# Variants of a minibinder against cytochrome c oxidase assembly factor 6 homolog

The target is cytochrome c oxidase assembly factor 6 homolog.

Target sequence: MAAPSMKERQVCWGARDEYWKCLDKNEDDASQCKKLRSSFESSCPQQWIKYFDKRREYLKFKEKFEAGQFQPSDSTSKS

Starting binder sequence: NHPPTLREQIRANQSSAREMRRFLAKMERQLAAAQAGRAEEGEYTPTPEEVAHIRELAQEYITMIERLTIALIKANQ

Co-folded model of the target and the binder:
Amino acid sequence: MAAPSMKERQVCWGARDEYWKCLDKNEDDASQCKKLRSSFESSCPQQWIKYFDKRREYLKFKEKFEAGQFQPSDSTSKS
Amino acid sequence: NHPPTLREQIRANQSSAREMRRFLAKMERQLAAAQAGRAEEGEYTPTPEEVAHIRELAQEYITMIERLTIALIKANQ
């Protein structure tokens, strides 16, 4: 697809929001959100799909890290 | 799923930061080309706001790598 217009960008960001809401309701289980994933993928340029996926992954990690819930494996103290 | 070690998480964030920096550079080139009237047919043209969002994420990865590195150093003491 060619570069999106302002309206197409709004559709892309809205589809992302709906997909992210579904992931939130389903504990990030994407298999429960296949229809919304498909809409997101068809509404957004591929480069932005990749960016938004990375941003969500980071935000979920940051949330756990800042809440003290990030628990790395106990392999750092090897004696 | 097995949670990553601190080293594995640092490496994952480093990889993501490099990917985001490459994506950012691509987006900056596309924006500059569009501003110069040289946008290629079929190329996505980001807005300055979209480029700022990508730059913000790339910076956030760098900051988190630093925090994780400090945690790793303390764990090895």

All structures and binding outcomes described here are computed predictions, and none has been measured.

## Tyrosine in place of Ile54 and methionine in place of Arg67

With tyrosine in place of Ile54 and methionine in place of Arg67, both in helix 2, the binder performs about as well in silico as the starting design. Position 54 exchanges the target's Tyr51 for Gln47 while staying against Trp48. Position 67 gives up the target's Phe65 and a salt bridge to Glu66, and meets Tyr58 instead. The binder docks differently to no evident advantage, so the starting design remains the parent sequence, the best so far and the basis for the next edit.

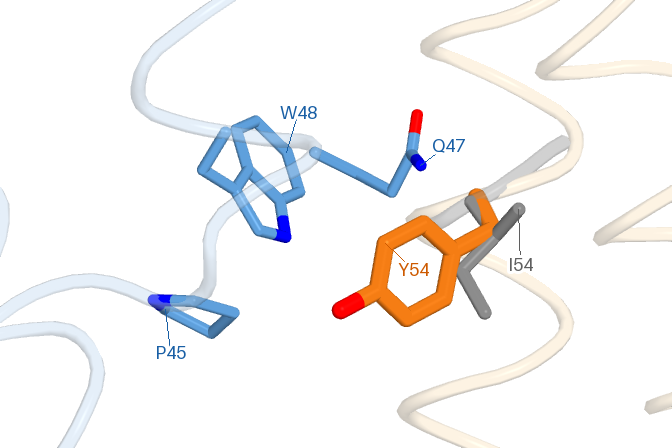
Tyrosine (orange) in place of the binder's Ile54 (gray), with the target's Pro45, Gln47 and Trp48 in blue. Each close-up shows one of several predicted models, with close polar atoms joined by dashes; the discussion ignores those that don't recur across predictions.

## Aspartate in place of Glu19

Aspartate in place of Glu19, in helix 1, leaves computed performance essentially unchanged. The shorter acid keeps the salt bridge to the target's Lys54 but loses the one to Lys50, which suggests that the second bridge adds little here. The edit is not retained.

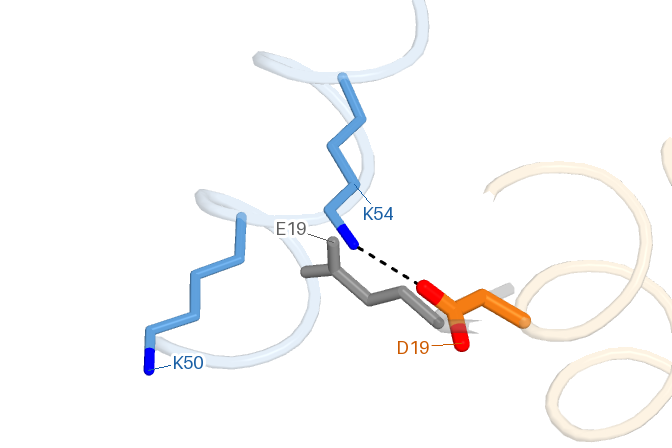
Aspartate in place of Glu19, with the target's Lys50 and Lys54.

## Histidine in place of Glu60

The variant with histidine in place of Glu60, in helix 2, outperforms the parent sequence in silico. Glutamate lies against the target's Tyr58 and makes a backbone hydrogen bond with it, whereas histidine keeps only the packing. An imidazole ring may suit this aromatic neighbour better than a carboxylate does. The gain comes even though the binder's Pro3 and Pro4 lose their hydrogen bonds to the target's Ser73, and its Gln9 leaves the target's Phe70. His60 is carried forward.

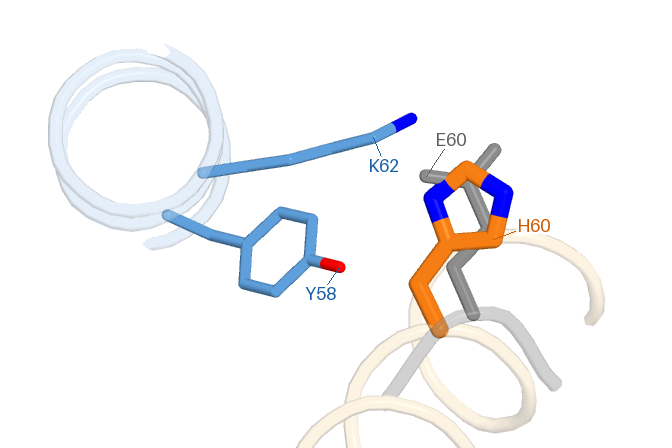
Histidine in place of Glu60, with the target's Tyr58 and Lys62.

## Glutamine in place of Phe23 and phenylalanine in place of Tyr61

Combining glutamine in place of Phe23 with phenylalanine in place of Tyr61 gives a variant that underperforms in silico. Phe23, in helix 1, covers the target's Gln47, Trp48 and Tyr51, while glutamine only grazes Gln47 and Lys50. In helix 2, position 61 moves from the target's Lys54 to Tyr58, and the binder shifts, taking its Met20 off the target's Tyr51. Lost aromatic packing is a plausible cause, although the two edits cannot be separated. Neither is kept.

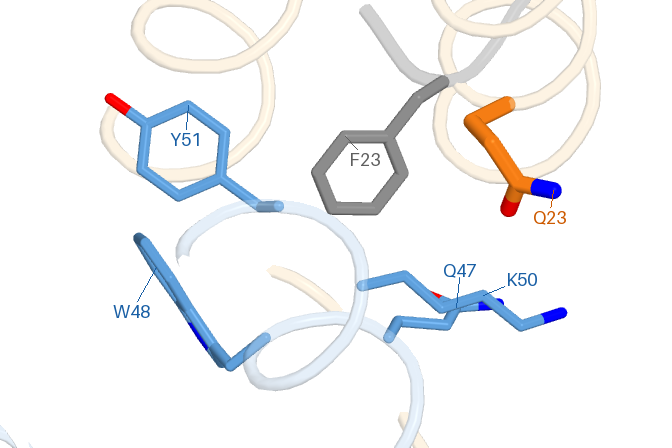
Glutamine in place of Phe23, with the target's Gln47, Trp48, Lys50 and Tyr51.

## Phenylalanine in place of Gln9 and of Ile54

With phenylalanine in place of both Gln9 and Ile54, the binder underperforms the parent sequence by a wide margin in silico. Before the edits, Gln9 in helix 1 has no stable partner and Ile54 rests on the target's Tyr51. Afterwards the binder cannot be placed reliably. Crowding at position 54 is conceivable, but the similarly large tyrosine is tolerated in an earlier pairing, so the cause remains open. Both edits are dropped.

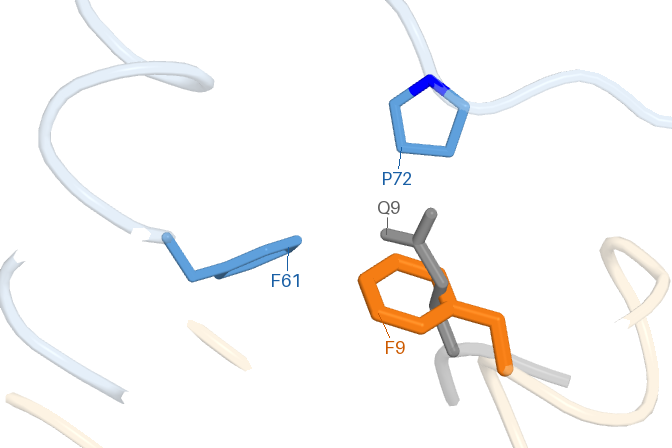
Phenylalanine in place of Gln9, with the target's Phe61 and Pro72.

## Lysine in place of Arg67

Lysine in place of Arg67 makes no appreciable difference in silico. Arginine touches the target's Phe65, while lysine keeps the charge but finds no lasting contact. This part of helix 2 therefore seems to contribute little, and the parent sequence stands.

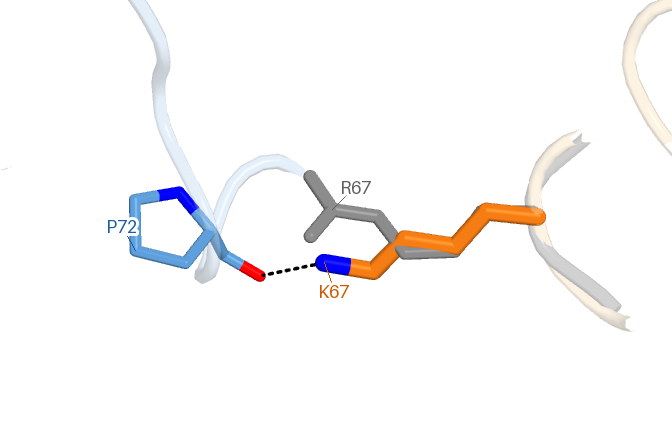
Lysine in place of Arg67, with the target's Pro72.

## Lysine in place of Arg7 and phenylalanine in place of Tyr61

A variant carrying lysine in place of Arg7 and phenylalanine in place of Tyr61 severely underperforms in silico and is set aside. No dependable docking emerges, although in the parent sequence Arg7, in helix 1, has no consistent contact and Tyr61 only brushes the target's Lys54. Both variants containing phenylalanine at position 61 fare poorly, hinting at a role for the tyrosine hydroxyl, but neither isolates that edit.

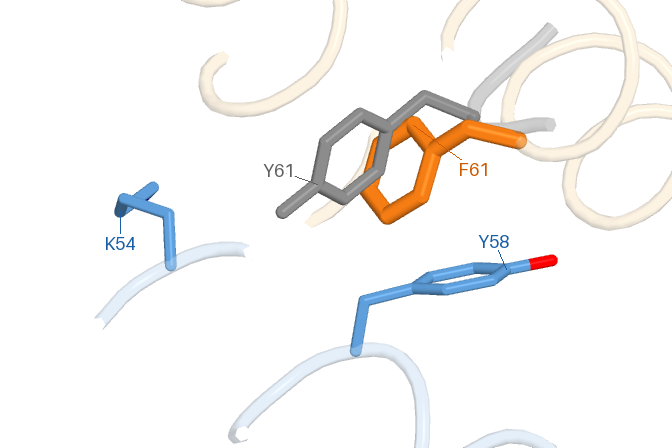
Phenylalanine in place of Tyr61, with the target's Lys54 and Tyr58.

## Glutamate in place of Leu57

Glutamate in place of Leu57, in helix 2, causes the binder to underperform in silico. Leucine sits among the target's Tyr51, Arg55 and Tyr58. Glutamate forms a hydrogen bond to Tyr51 and a salt bridge to Arg55 but leaves Tyr58, and the binder's Ser16 loses its hydrogen bond to the target's Lys54. The new polar contacts probably fail to repay the lost nonpolar packing and the cost of stripping water from a charge. Leucine stays.

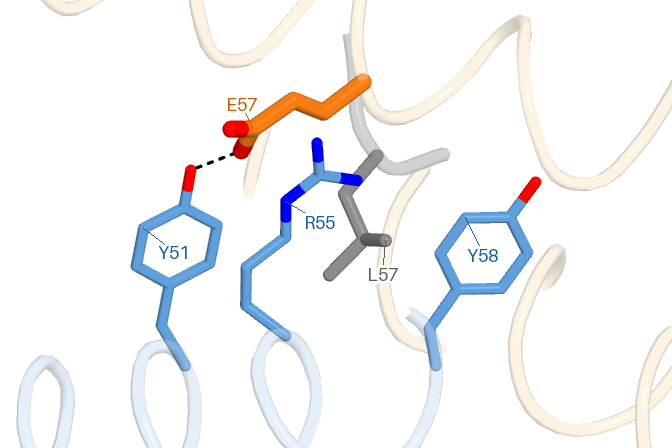
Glutamate in place of Leu57, with the target's Tyr51, Arg55 and Tyr58.

## Valine in place of Gln9 and aspartate in place of Pro46

Valine in place of Gln9, together with aspartate in place of Pro46, greatly underperforms the parent sequence in silico. Pro46, in the loop between the helices, lightly touches the target's Arg9 and Trp48, while Gln9 has no regular partner. The variant has no trustworthy docked structure. Removing proline could loosen the loop, and valine is a poor helix former, so either edit might be responsible. Neither is adopted.

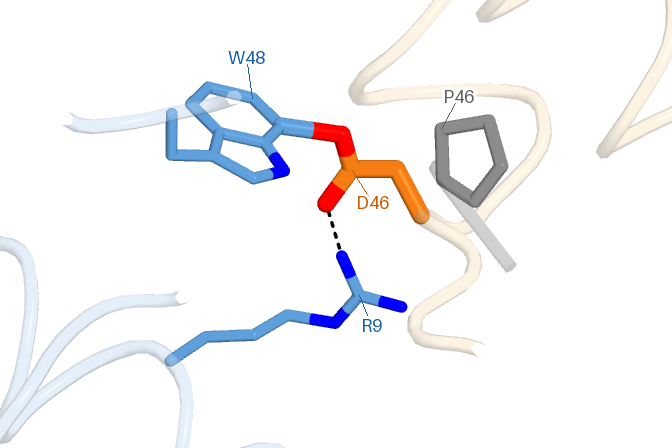
Aspartate in place of Pro46, with the target's Arg9 and Trp48.

## Leucine in place of Met27

With leucine in place of Met27, in helix 1, the variant underperforms heavily in silico. Methionine lies against the target's Trp48, whereas the leucine variant finds no convincing position on the target. In this parent sequence, a branched side chain may fit less readily than flexible methionine, which is retained.

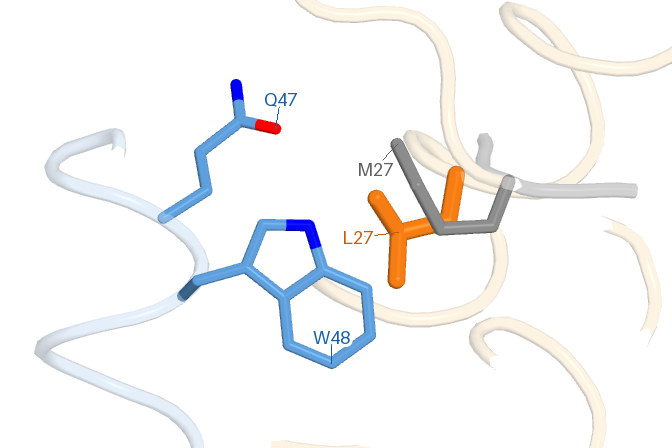
Leucine in place of Met27, with the target's Gln47 and Trp48.

## Methionine in place of Leu6

Methionine in place of Leu6, early in helix 1, underperforms in silico. Leucine has no persistent target contact in the parent sequence. Methionine skims the target's Ala3, Pro4 and Arg9 in a different docking arrangement, which appears to be the less favorable one. The edit is discarded.

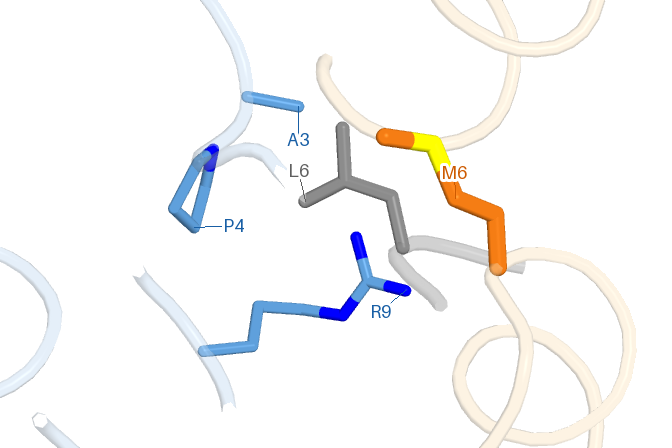
Methionine in place of Leu6, with the target's Ala3, Pro4 and Arg9.

## Isoleucine in place of Tyr44

The variant with isoleucine in place of Tyr44, in the connecting loop, far outperforms the parent sequence in silico. Tyrosine contacts the target's Pro4, Pro45 and Trp48. Isoleucine keeps the last two and adds Glu8, Arg9 and Trp13, while the binder shifts and its His53 gains a hydrogen bond to the target's Arg55. A compact hydrophobic side chain seems to settle between the two tryptophans better than the long phenol does. Ile44 joins His60 in the parent sequence.

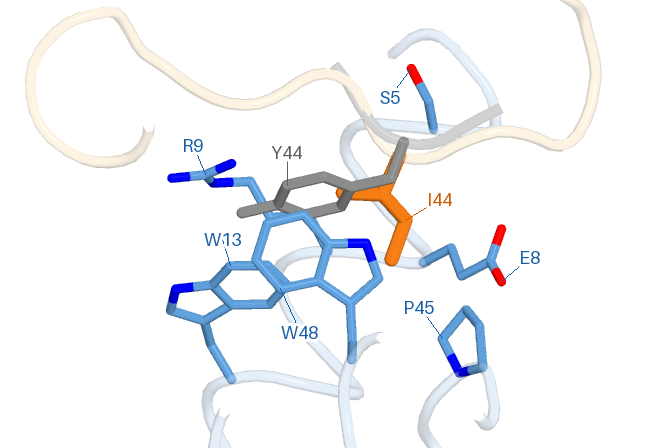
Isoleucine in place of Tyr44, with the target's Glu8, Arg9, Trp13, Pro45 and Trp48.

## Valine in place of Ile44 and tyrosine in place of His53

Pairing valine in place of Ile44 with tyrosine in place of His53 makes the binder underperform sharply in silico. Valine, one carbon smaller, loses all of isoleucine's partners and reaches only the target's Pro4. The tyrosine, in helix 2, lies against the target's Trp13 and Arg55 but lacks histidine's hydrogen bond. As the binder shifts, its Lys26 also leaves the target's Gln47. Poor filling around position 44 is a likely factor, though its share is unknown. The parent sequence is unchanged.

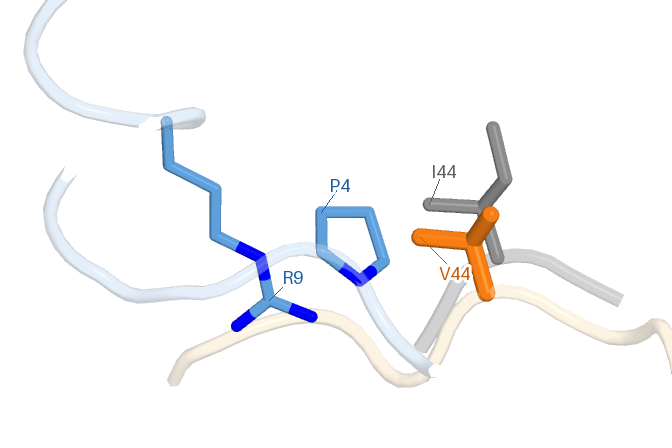
Valine in place of Ile44, with the target's Pro4 and Arg9.

## Tryptophan in place of Tyr61

Tryptophan in place of Tyr61 underperforms by a large margin in silico. Where tyrosine only grazes the target's Lys54, the indole packs against both Lys54 and Tyr58, and the binder's amino terminus regains the target's Phe70 and Ser73. However, the binder's Met20 and Glu50 lose the target's Lys54 and Trp13, respectively. The larger ring may gain local contact at the expense of the fit elsewhere. Tyrosine is kept.

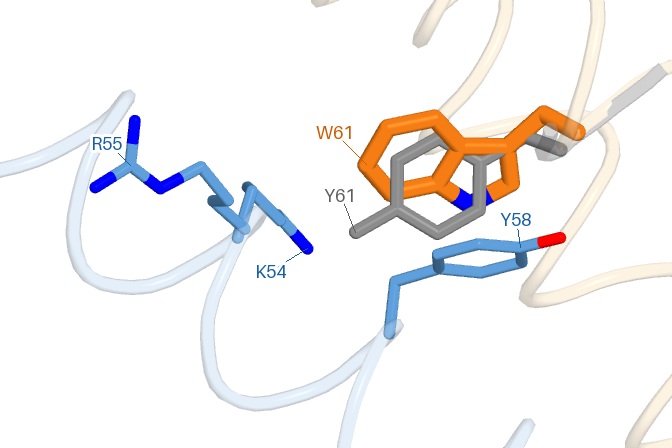
Tryptophan in place of Tyr61, with the target's Lys54, Arg55 and Tyr58.

## Aspartate in place of Glu50 and isoleucine in place of Ala58

With aspartate in place of Glu50 and isoleucine in place of Ala58, both in helix 2, the variant outperforms the parent sequence in silico. Aspartate preserves the salt bridge to the target's Arg9 and trades Trp13 for Trp48. Position 58 has no stable target contact before or after, so any effect there is presumably indirect. In helix 1, Glu19 gains a salt bridge to the target's Lys50, and Met27 reaches the target's Tyr51. Neither edit can be credited alone, and both are carried forward.

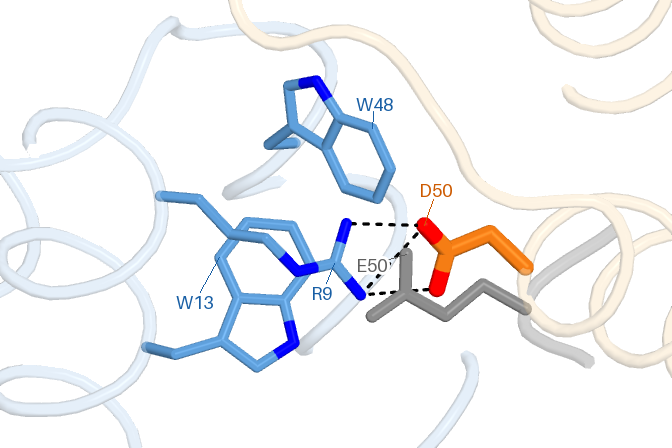
Aspartate in place of Glu50, with the target's Arg9, Trp13 and Trp48.

## Leucine in place of Met27 alongside Ile44, Asp50 and Ile58

In this background, leucine in place of Met27 roughly matches the parent sequence in silico. Leucine holds the target's Trp48 but not Tyr51, and the binder's Tyr61 loses its packing against the target's Lys54. The contrast with the earlier result suggests that the intervening edits make the interface more tolerant. The edit is not taken up.

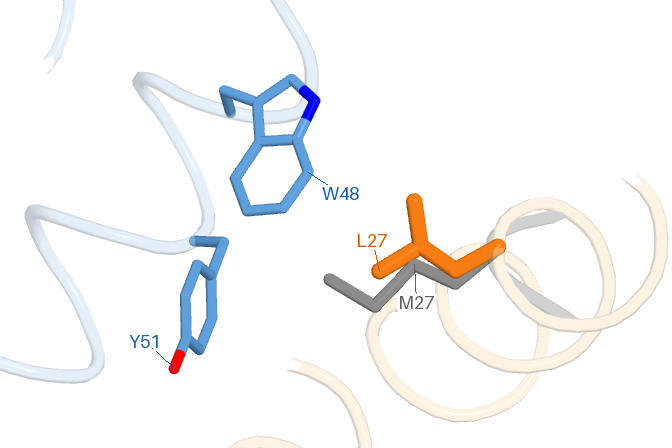
Leucine in place of Met27, with the target's Trp48 and Tyr51.

## What the target asks of a binder

The best design has isoleucine in place of Tyr44, aspartate in place of Glu50, isoleucine in place of Ala58 and histidine in place of Glu60. It far outperforms the starting design in silico, and its interface is predicted with confidence.

Final binder sequence: NHPPTLREQIRANQSSAREMRRFLAKMERQLAAAQAGRAEEGEITPTPEDVAHIRELIQHYITMIERLTIALIKANQ

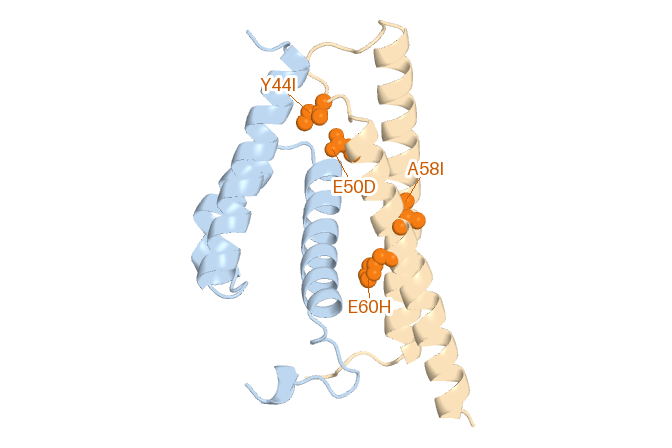
The final complex, with the target in pale blue, the binder in pale orange and the side chains that differ from the start as orange spheres.

The predictions favor well-fitted packing around the target's aromatic residues. On the binder, this means isoleucine at position 44 against Trp13 and Trp48, phenylalanine at 23 and methionine at 27 against Trp48 and Tyr51, leucine at 57 against Tyr51 and Tyr58, and histidine at 60 against Tyr58 and Phe61. Polar contacts complete the modelled interface: the binder's Asp50, favored together with Ile58, pairs with the target's Arg9, its His53 with Arg55, and its Glu19 with Lys50 and Lys54.

The predictions disfavor an acid at binder position 57, tryptophan at 61 and methionine at 6, and they tolerate leucine at 27 only in the later background. Paired edits argue, less conclusively, for preserving Phe23, Pro46, His53 and the hydroxyl of Tyr61, and against shrinking Ile44. Contacts with the target's Phe65, Phe70 and Ser73 appear dispensable for predicted binding.